The target is the phosphohistidine phosphatase SixA from Salinicola, and the binder is a helical miniprotein of 67 residues.

Target sequence, possibly a single domain: MGWLAVVRHGEAGQGRPDAARQLTRRGEQEALQAGQWLASRPALSGATIWSSPYLRARQTARAIADAVDGDIETVEGVTPDDDVGALVERLTLLDVSRPLILVSHMPLVGLLTGRLTEGASHSGAMFPTAGIALLEADVWAAGCASLRAFVSPS

Starting binder: MSKLTEKQKEILIEIVRIVDMPLEEAIEELRKIIREYGDFMNEELRKKIIKILKGYLKRELKKLKNN

Backbone model:
Amino acid sequence: MGWLAVVRHGEAGQGRPDAARQLTRRGEQEALQAGQWLASRPALSGATIWSSPYLRARQTARAIADAVDGDIETVEGVTPDDDVGALVERLTLLDVSRPLILVSHMPLVGLLTGRLTEGASHSGAMFPTAGIALLEADVWAAGCASLRAFVSPS
Amino acid sequence: MSKLTEKQKEILIEIVRIVDMPLEEAIEELRKIIREYGDFMNEELRKKIIKILKGYLKRELKKLKNN
Repeated sequence: MGWLAVVRHGEAGQGRPDAARQLTRRGEQEALQAGQWLASRPALSGATIWSSPYLRARQTARAIADAVDGDIETVEGVTPDDDVGALVERLTLLDVSRPLILVSHMPLVGLLTGRLTEGASHSGAMFPTAGIALLEADVWAAGCASLRAFVSPS
Repeated sequence: MSKLTEKQKEILIEIVRIVDMPLEEAIEELRKIIREYGDFMNEELRKKIIKILKGYLKRELKKLKNN
């Protein structure tokens, strides 16, 4: 049985270029709370952390890594407009015995969660900033996962 | 997935793509995969494929109930 936490980055400020937008002070607090929640999950012990290359995702992933004492990998294919089907194909090849925390963006995090839990083709879950969907599955493929928790900072 | 060969990974990806197809097309593609690659499947790959196909079938059966 494998575990995947799908995380939307914390609140980000305005700025240019888009990929360089930083977390706000509120976004930093959201990321800290997300990290604390993830650290309290025994199922995520030893998780790899995947982050989008966008700064707001990397900042969120840093806060999570500090809390869970995990290793961050910056990965391609998980920016806001990247294809959810391609992401599922990549996840399907993973060793489910190691938990994964994925820090990414709307709409992709919502589409991924809906695809994995319900097999949804066109709709996805709504994530607040630093929202977390905790998924469990034996294989990461359309409709194969169970949603075990959906939480967000207050 | 340290146990899967590159060919077995290709098969798994094909299965993941099949479950995005309409049911009739998915059945035809699955028949092709079994005919061409059945001998490359080990126990681990078969278990993953079965889980994926069960999820797909559950969704397709749900559509029939709702029609």

The site has two parts. Binder helix 1 lies against the target's E89, T92 and L93, with R115 nearby, while helix 3 meets a target loop running from D138 to C144. Every structure and outcome here is computed, and no binding has been measured. Each mutant is compared with its parent, the best design up to that point.

## Mutant 1: K51R

With K51R in helix 3, predicted affinity is higher. Lysine rests against the target's D138 and V139 and forms a salt bridge with D138. Arginine keeps these contacts and also reaches C144, donating a hydrogen bond to its backbone. The broad guanidinium group can serve two partners at once, which probably explains the gain. This mutant becomes the parent.

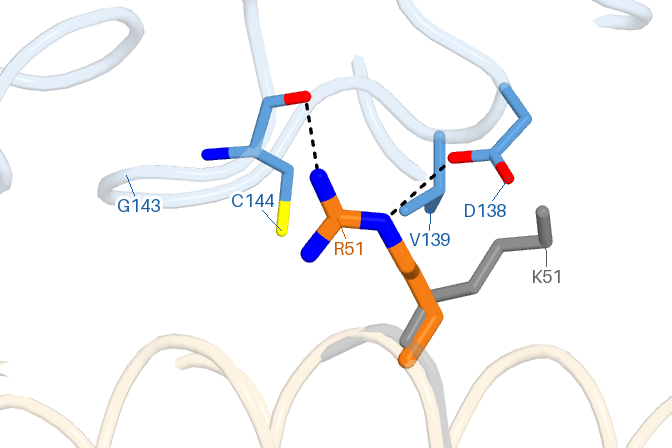
K51R near target D138, V139 and C144, with the old side chain gray, the new one orange and target residues blue. Dashes in these pictures mark polar contacts in a single prediction; only those that persist from model to model count as bonds in the text.

## Mutant 2: R17Y, D20M, R59K

Combining R17Y, D20M and R59K leaves predicted affinity far lower, with no reliable pose. In the parent, binder R17 and D20 form salt bridges with target E89 and R115, and R59 hydrogen-bonds to the backbone of A142. Uncharged tyrosine and methionine cannot replace those bridges, though the loss cannot be assigned to any one mutation.

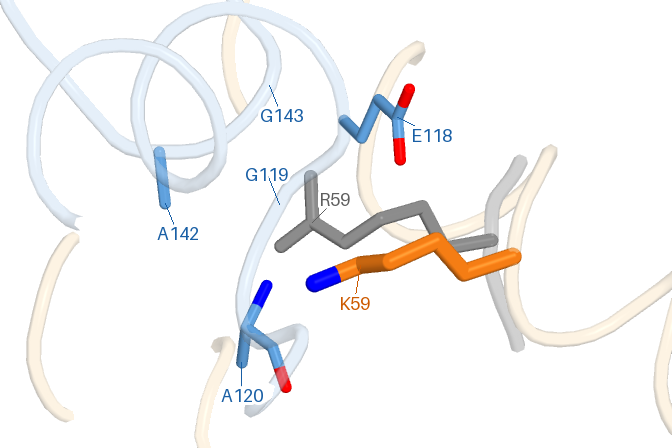
R59K beside target E118, G119 and A142.

## Mutant 3: M1G, K9E, E14S

Predicted affinity is higher with M1G, K9E and E14S. Binder residue 1 still only grazes target D95, residue 9 still leans on L93, and residue 14 has no lasting contact. These contacts do not explain the gain, although they show that position 9 can meet L93 with either charge. All three mutations are kept.

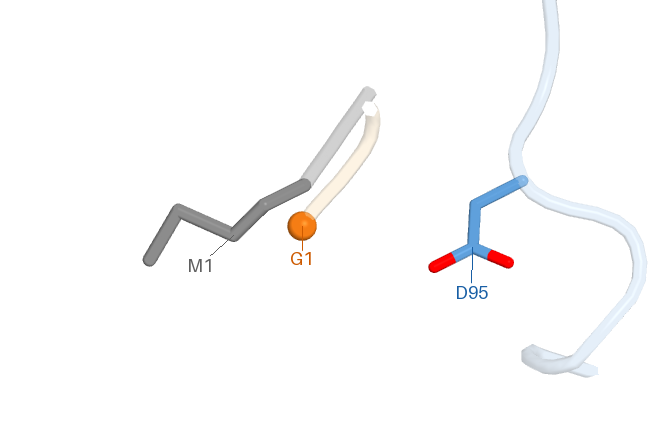
M1G beside target D95.

## Mutant 4: Y37N, M41I, R51K

Y37N, M41I and R51K together give lower predicted affinity. Binder positions 37 and 41 lie away from the interface. K51 still touches target D138 but loses the salt bridge and the contacts with V139 and C144, and binder K48 also loses touch with V139. A looser hold on the loop is a plausible cause, though the remote mutations may contribute. The parent stays.

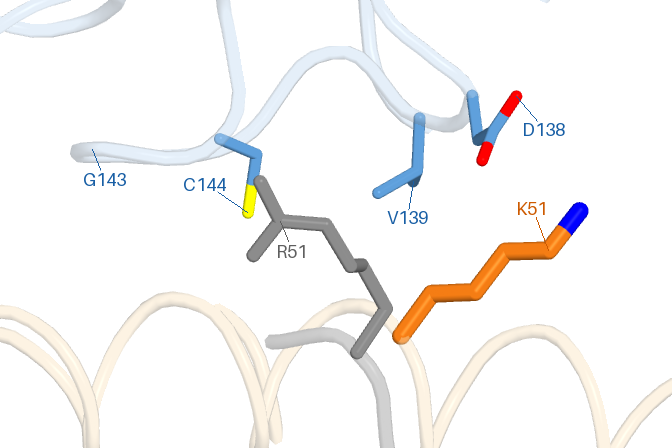
R51K near target D138, V139 and C144.

## Mutant 5: E9Q, V16I, I52Q

For E9Q, V16I and I52Q, predicted affinity is much lower, and the binder cannot be placed with confidence. The parent's I52 sits against target V139 and A141, a nonpolar surface that offers little to a glutamine amide. Extra bulk at 16 might also crowd target T92, while position 9 borders L93. Their effects cannot be separated.

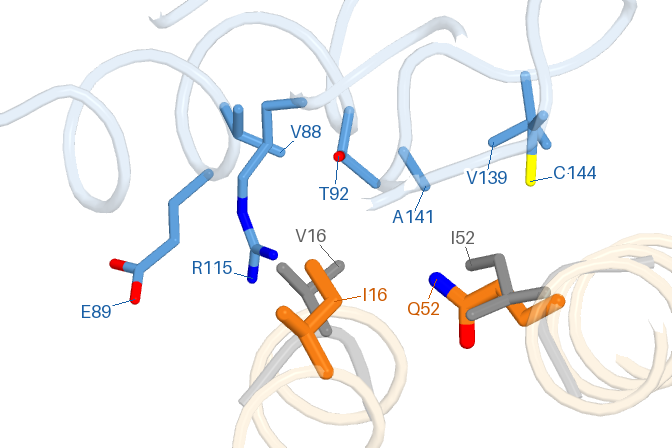
I52Q and V16I overlaid on the parent's pose, near target T92, V139 and A141.

## Mutant 6: R59N

R59N alone makes predicted affinity lower. The helix 3 arginine lies against target G119 and hydrogen-bonds to the A142 backbone. Asparagine loses both contacts and merely brushes E118. It can donate hydrogen bonds too, but is apparently too short to deliver one here. R59 is retained.

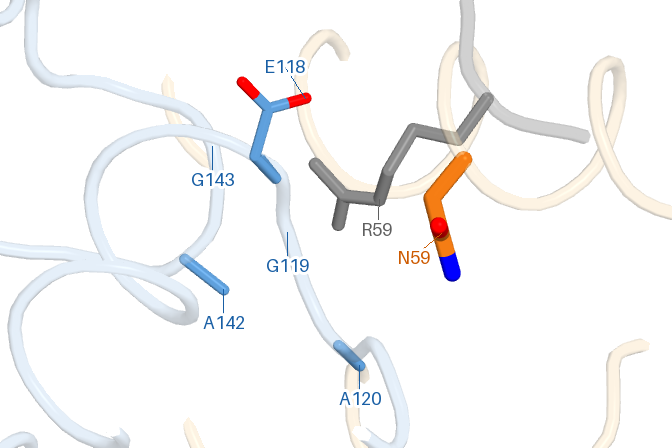
R59N near target E118, G119 and A142.

## Mutant 7: E9Y, I13R, V19A

Predicted affinity is far lower with E9Y, I13R and V19A, and no dependable complex emerges. The parent's I13 covers target E89 and L93, with E9 also on L93, while V19 only skims A142. Although arginine might pair with E89, it replaces a compact hydrophobic contact with a flexible charge. That is a likely liability, as may be the bulky tyrosine.

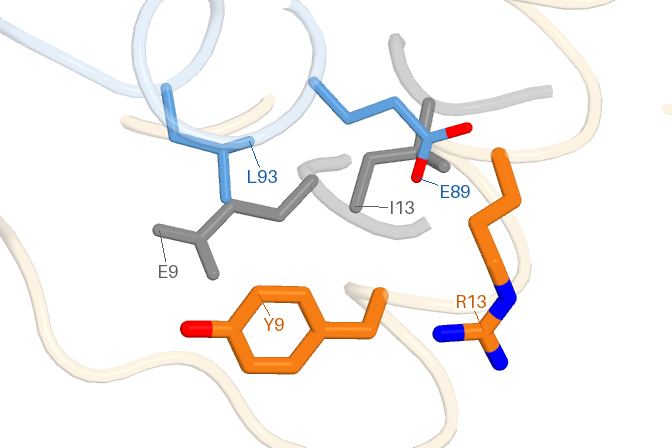
I13R and E9Y beside target E89 and L93.

## Mutant 8: R17H

The single mutation R17H in helix 1 yields lower predicted affinity. Histidine still touches target E89, but a hydrogen bond replaces arginine's salt bridge. Since histidine is shorter and mostly neutral, this carboxylate seems to prefer a long, fully charged partner. The parent keeps R17.

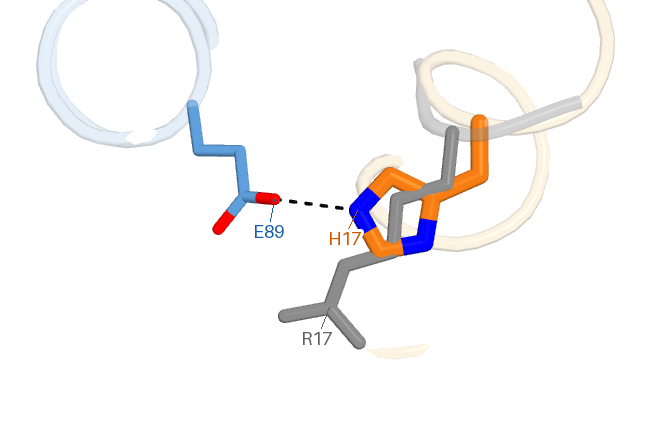
R17H beside target E89.

## Mutant 9: G1H, L12V, I13K

With G1H, L12V and I13K, predicted affinity is much lower and the pose is uncertain. Binder position 1 is peripheral, but L12 contacts target T92, and I13 contacts E89 and L93. Valine shortens one hydrophobic side chain and lysine puts a charge on the other. As in mutant 7, a cation at 13 accompanies a large loss, without being tested alone.

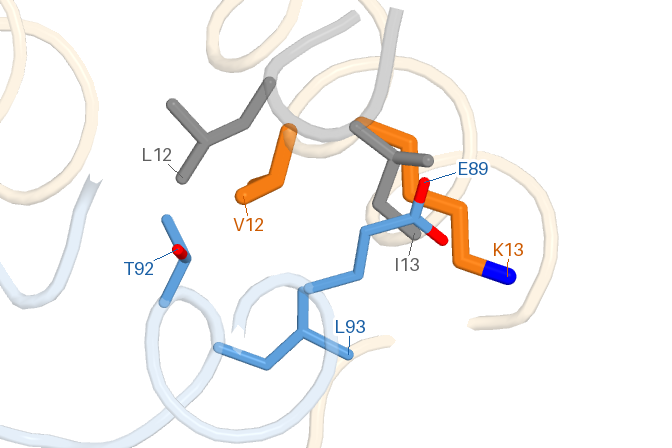
L12V and I13K near target E89, T92 and L93.

## Mutant 10: S2M, I52E, R59K

S2M, I52E and R59K bring far lower predicted affinity and no trustworthy pose. The parent's S2 hardly meets target L93, so helix 3 is the likelier source. Glutamate at 52 would press a charge against target V139 and A141, and lysine at 59 may not reproduce arginine's hydrogen bond to A142.

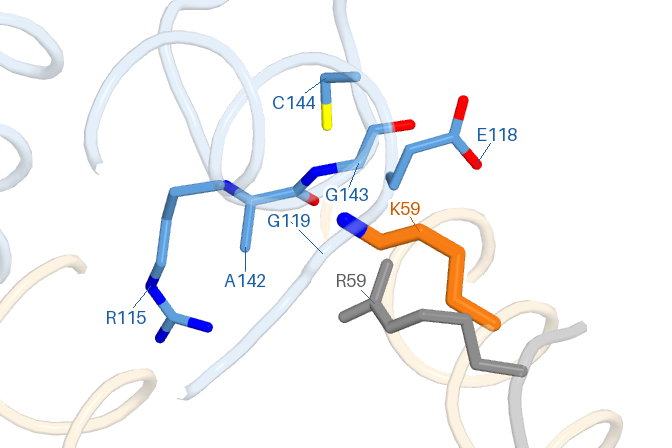
R59K overlaid on the parent's pose, near target E118, G119 and A142.

## Mutant 11: I50V, R51K, G55A

Predicted affinity is far higher with I50V, R51K and G55A. Binder position 50 has no steady target contact before or after. K51 gives up V139 and C144 but this time holds the salt bridge with D138. A55 adds a contact with target G143, whose lack of a side chain leaves room for a methyl group. Alanine also stabilizes helices better than glycine, making G55A an attractive but unproven explanation. Arginine at 51 is evidently dispensable in this setting. All three mutations pass to the new parent.

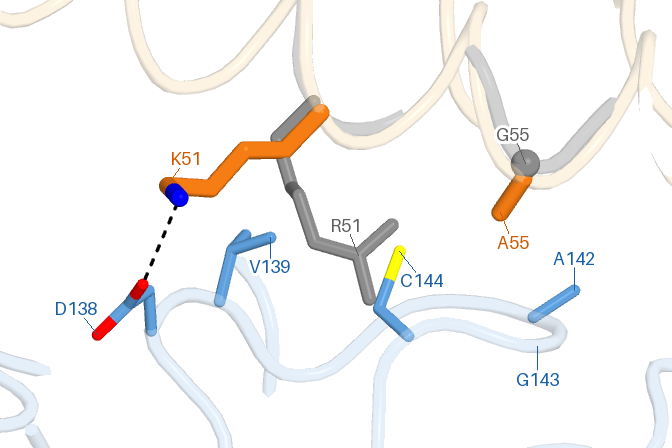
R51K and G55A near target D138, G143 and C144.

## Mutant 12: L12M, I18V, M21K

Introducing L12M, I18V and M21K makes predicted affinity higher. Methionine trades leucine's firmer contact with target T92 for light touches on T92, L93 and V139. Binder positions 18 and 21 remain off the interface. Elsewhere, binder L4 gains a contact with L93 and I52 gains one with C144, so the benefit may come from a small resettling of the interface. The three are carried forward.

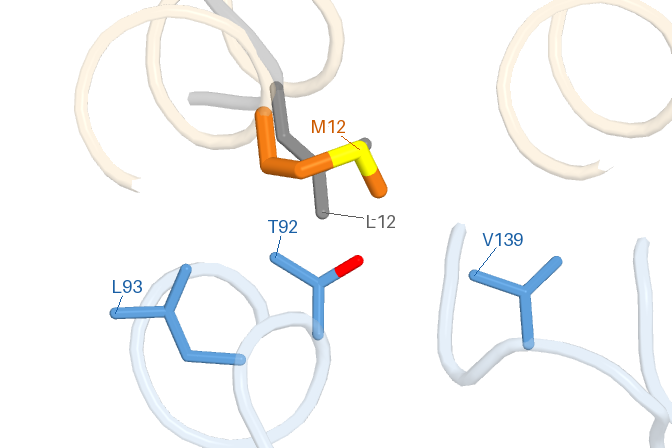
L12M near target T92, L93 and V139.

## Mutant 13: L4I, K48M, K51E

L4I, K48M and K51E result in much lower predicted affinity, with no credible placement of the binder. In the parent, L4 meets target L93, K48 meets V139, and K51 pairs with D138. Glutamate at 51 would turn that attraction into repulsion, the most obvious of the possible causes.

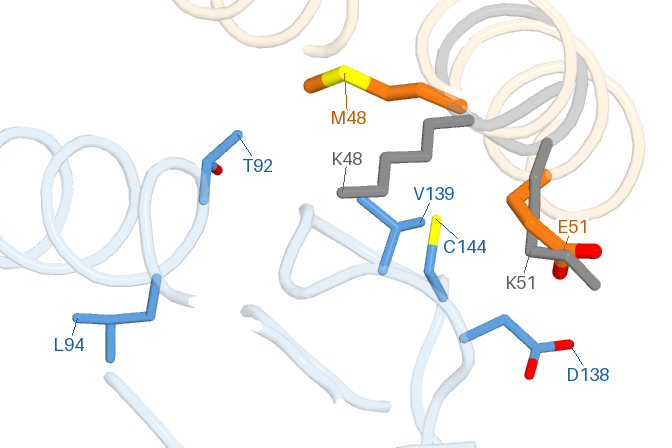
K51E and K48M near target D138 and V139.

## Mutant 14: L4V, K51Y, A55L

For L4V, K51Y and A55L, predicted affinity is far lower and the binding mode is unresolved. Tyrosine cannot make the salt bridge with target D138, leucine may be too large for the space over G143, and valine may fall short of L93. Any of these could matter.

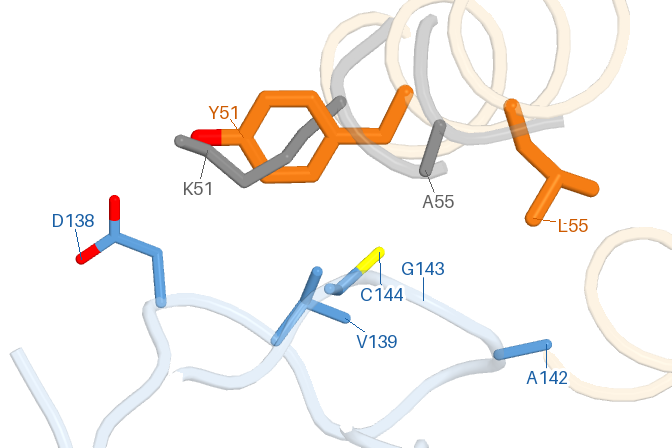
K51Y and A55L overlaid on the parent's pose, near target D138 and G143.

## Mutant 15: E9D, D20I, A55G

Predicted affinity is much lower with E9D, D20I and A55G, and no pose is well supported. These remove the charge paired with target R115 and the methyl on G143, and shorten the side chain on L93. Earlier parents dock with G55, so that reversal alone probably does not account for the loss of the pose.

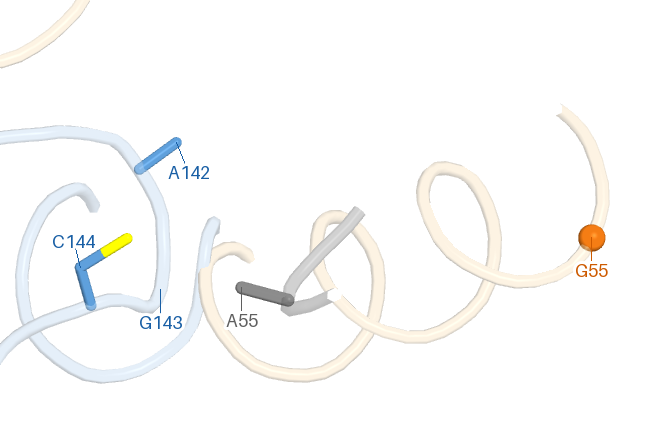
A55G overlaid on the parent's pose, near target A142, G143 and C144.

## Mutant 16: V16K, I52D, R59G

With V16K, I52D and R59G, predicted affinity is far lower, without a convincing pose. Charges replace binder V16, which contacts target E89 and T92, and I52, which contacts V139, A141 and C144. Glycine also removes the side chain that bonds to A142. The damage is plausibly spread over both helices.

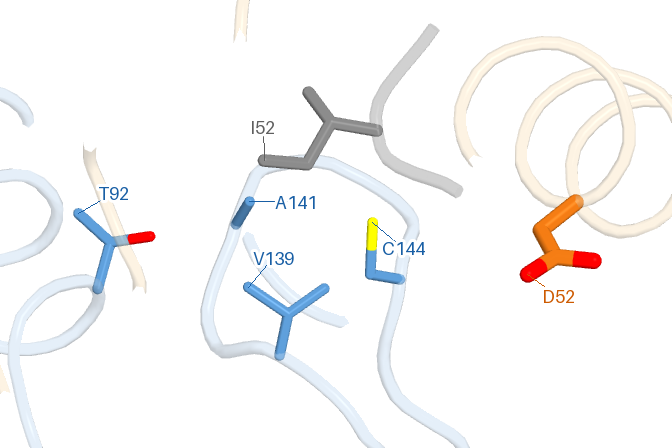
I52D overlaid on the parent's pose, near target V139, A141 and C144.

## What the target asks of a binder

The best design is mutant 12, with a confidently modelled interface and far higher predicted affinity than the start. It carries M1G, K9E, L12M, E14S, I18V, M21K, I50V and G55A.

Final binder: GSKLTEKQEEIMISIVRVVDKPLEEAIEELRKIIREYGDFMNEELRKKIVKILKAYLKRELKKLKNN

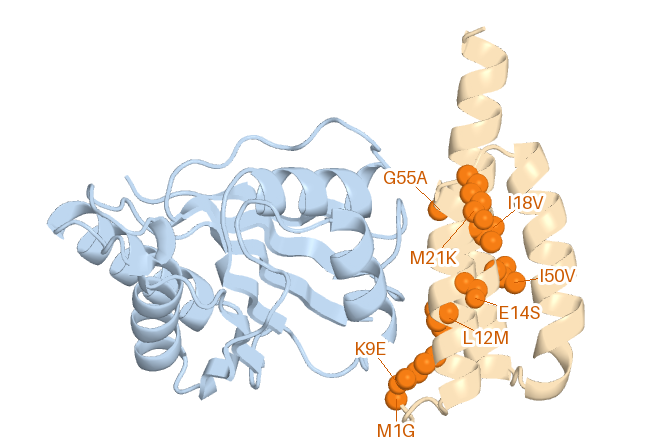
The final complex, with the target pale blue, the binder pale orange and side chains that differ from the start as orange spheres.

The predictions favor hydrophobic side chains on both parts of the site: binder L4, I13 and V16 over target E89, T92 and L93, and I52 on V139, A141 and C144. A small alanine at 55 appears to suit G143. Position 9 meets L93 as either lysine or glutamate, and position 12 accepts leucine or methionine.

Around these contacts, the predictions favor long cations at 17 for target E89, at 51 for D138 and at 59 for the A142 backbone, along with aspartate at 20 for R115. Single mutations support arginine at 17 and 59, while either lysine or arginine can serve at 51.

They disfavor shortening R17 or R59 and, on the weaker evidence of combined mutations, polar or charged residues at 13 and 52, a charge at 16, loss of charge at 20 or 51, and bulk at 55.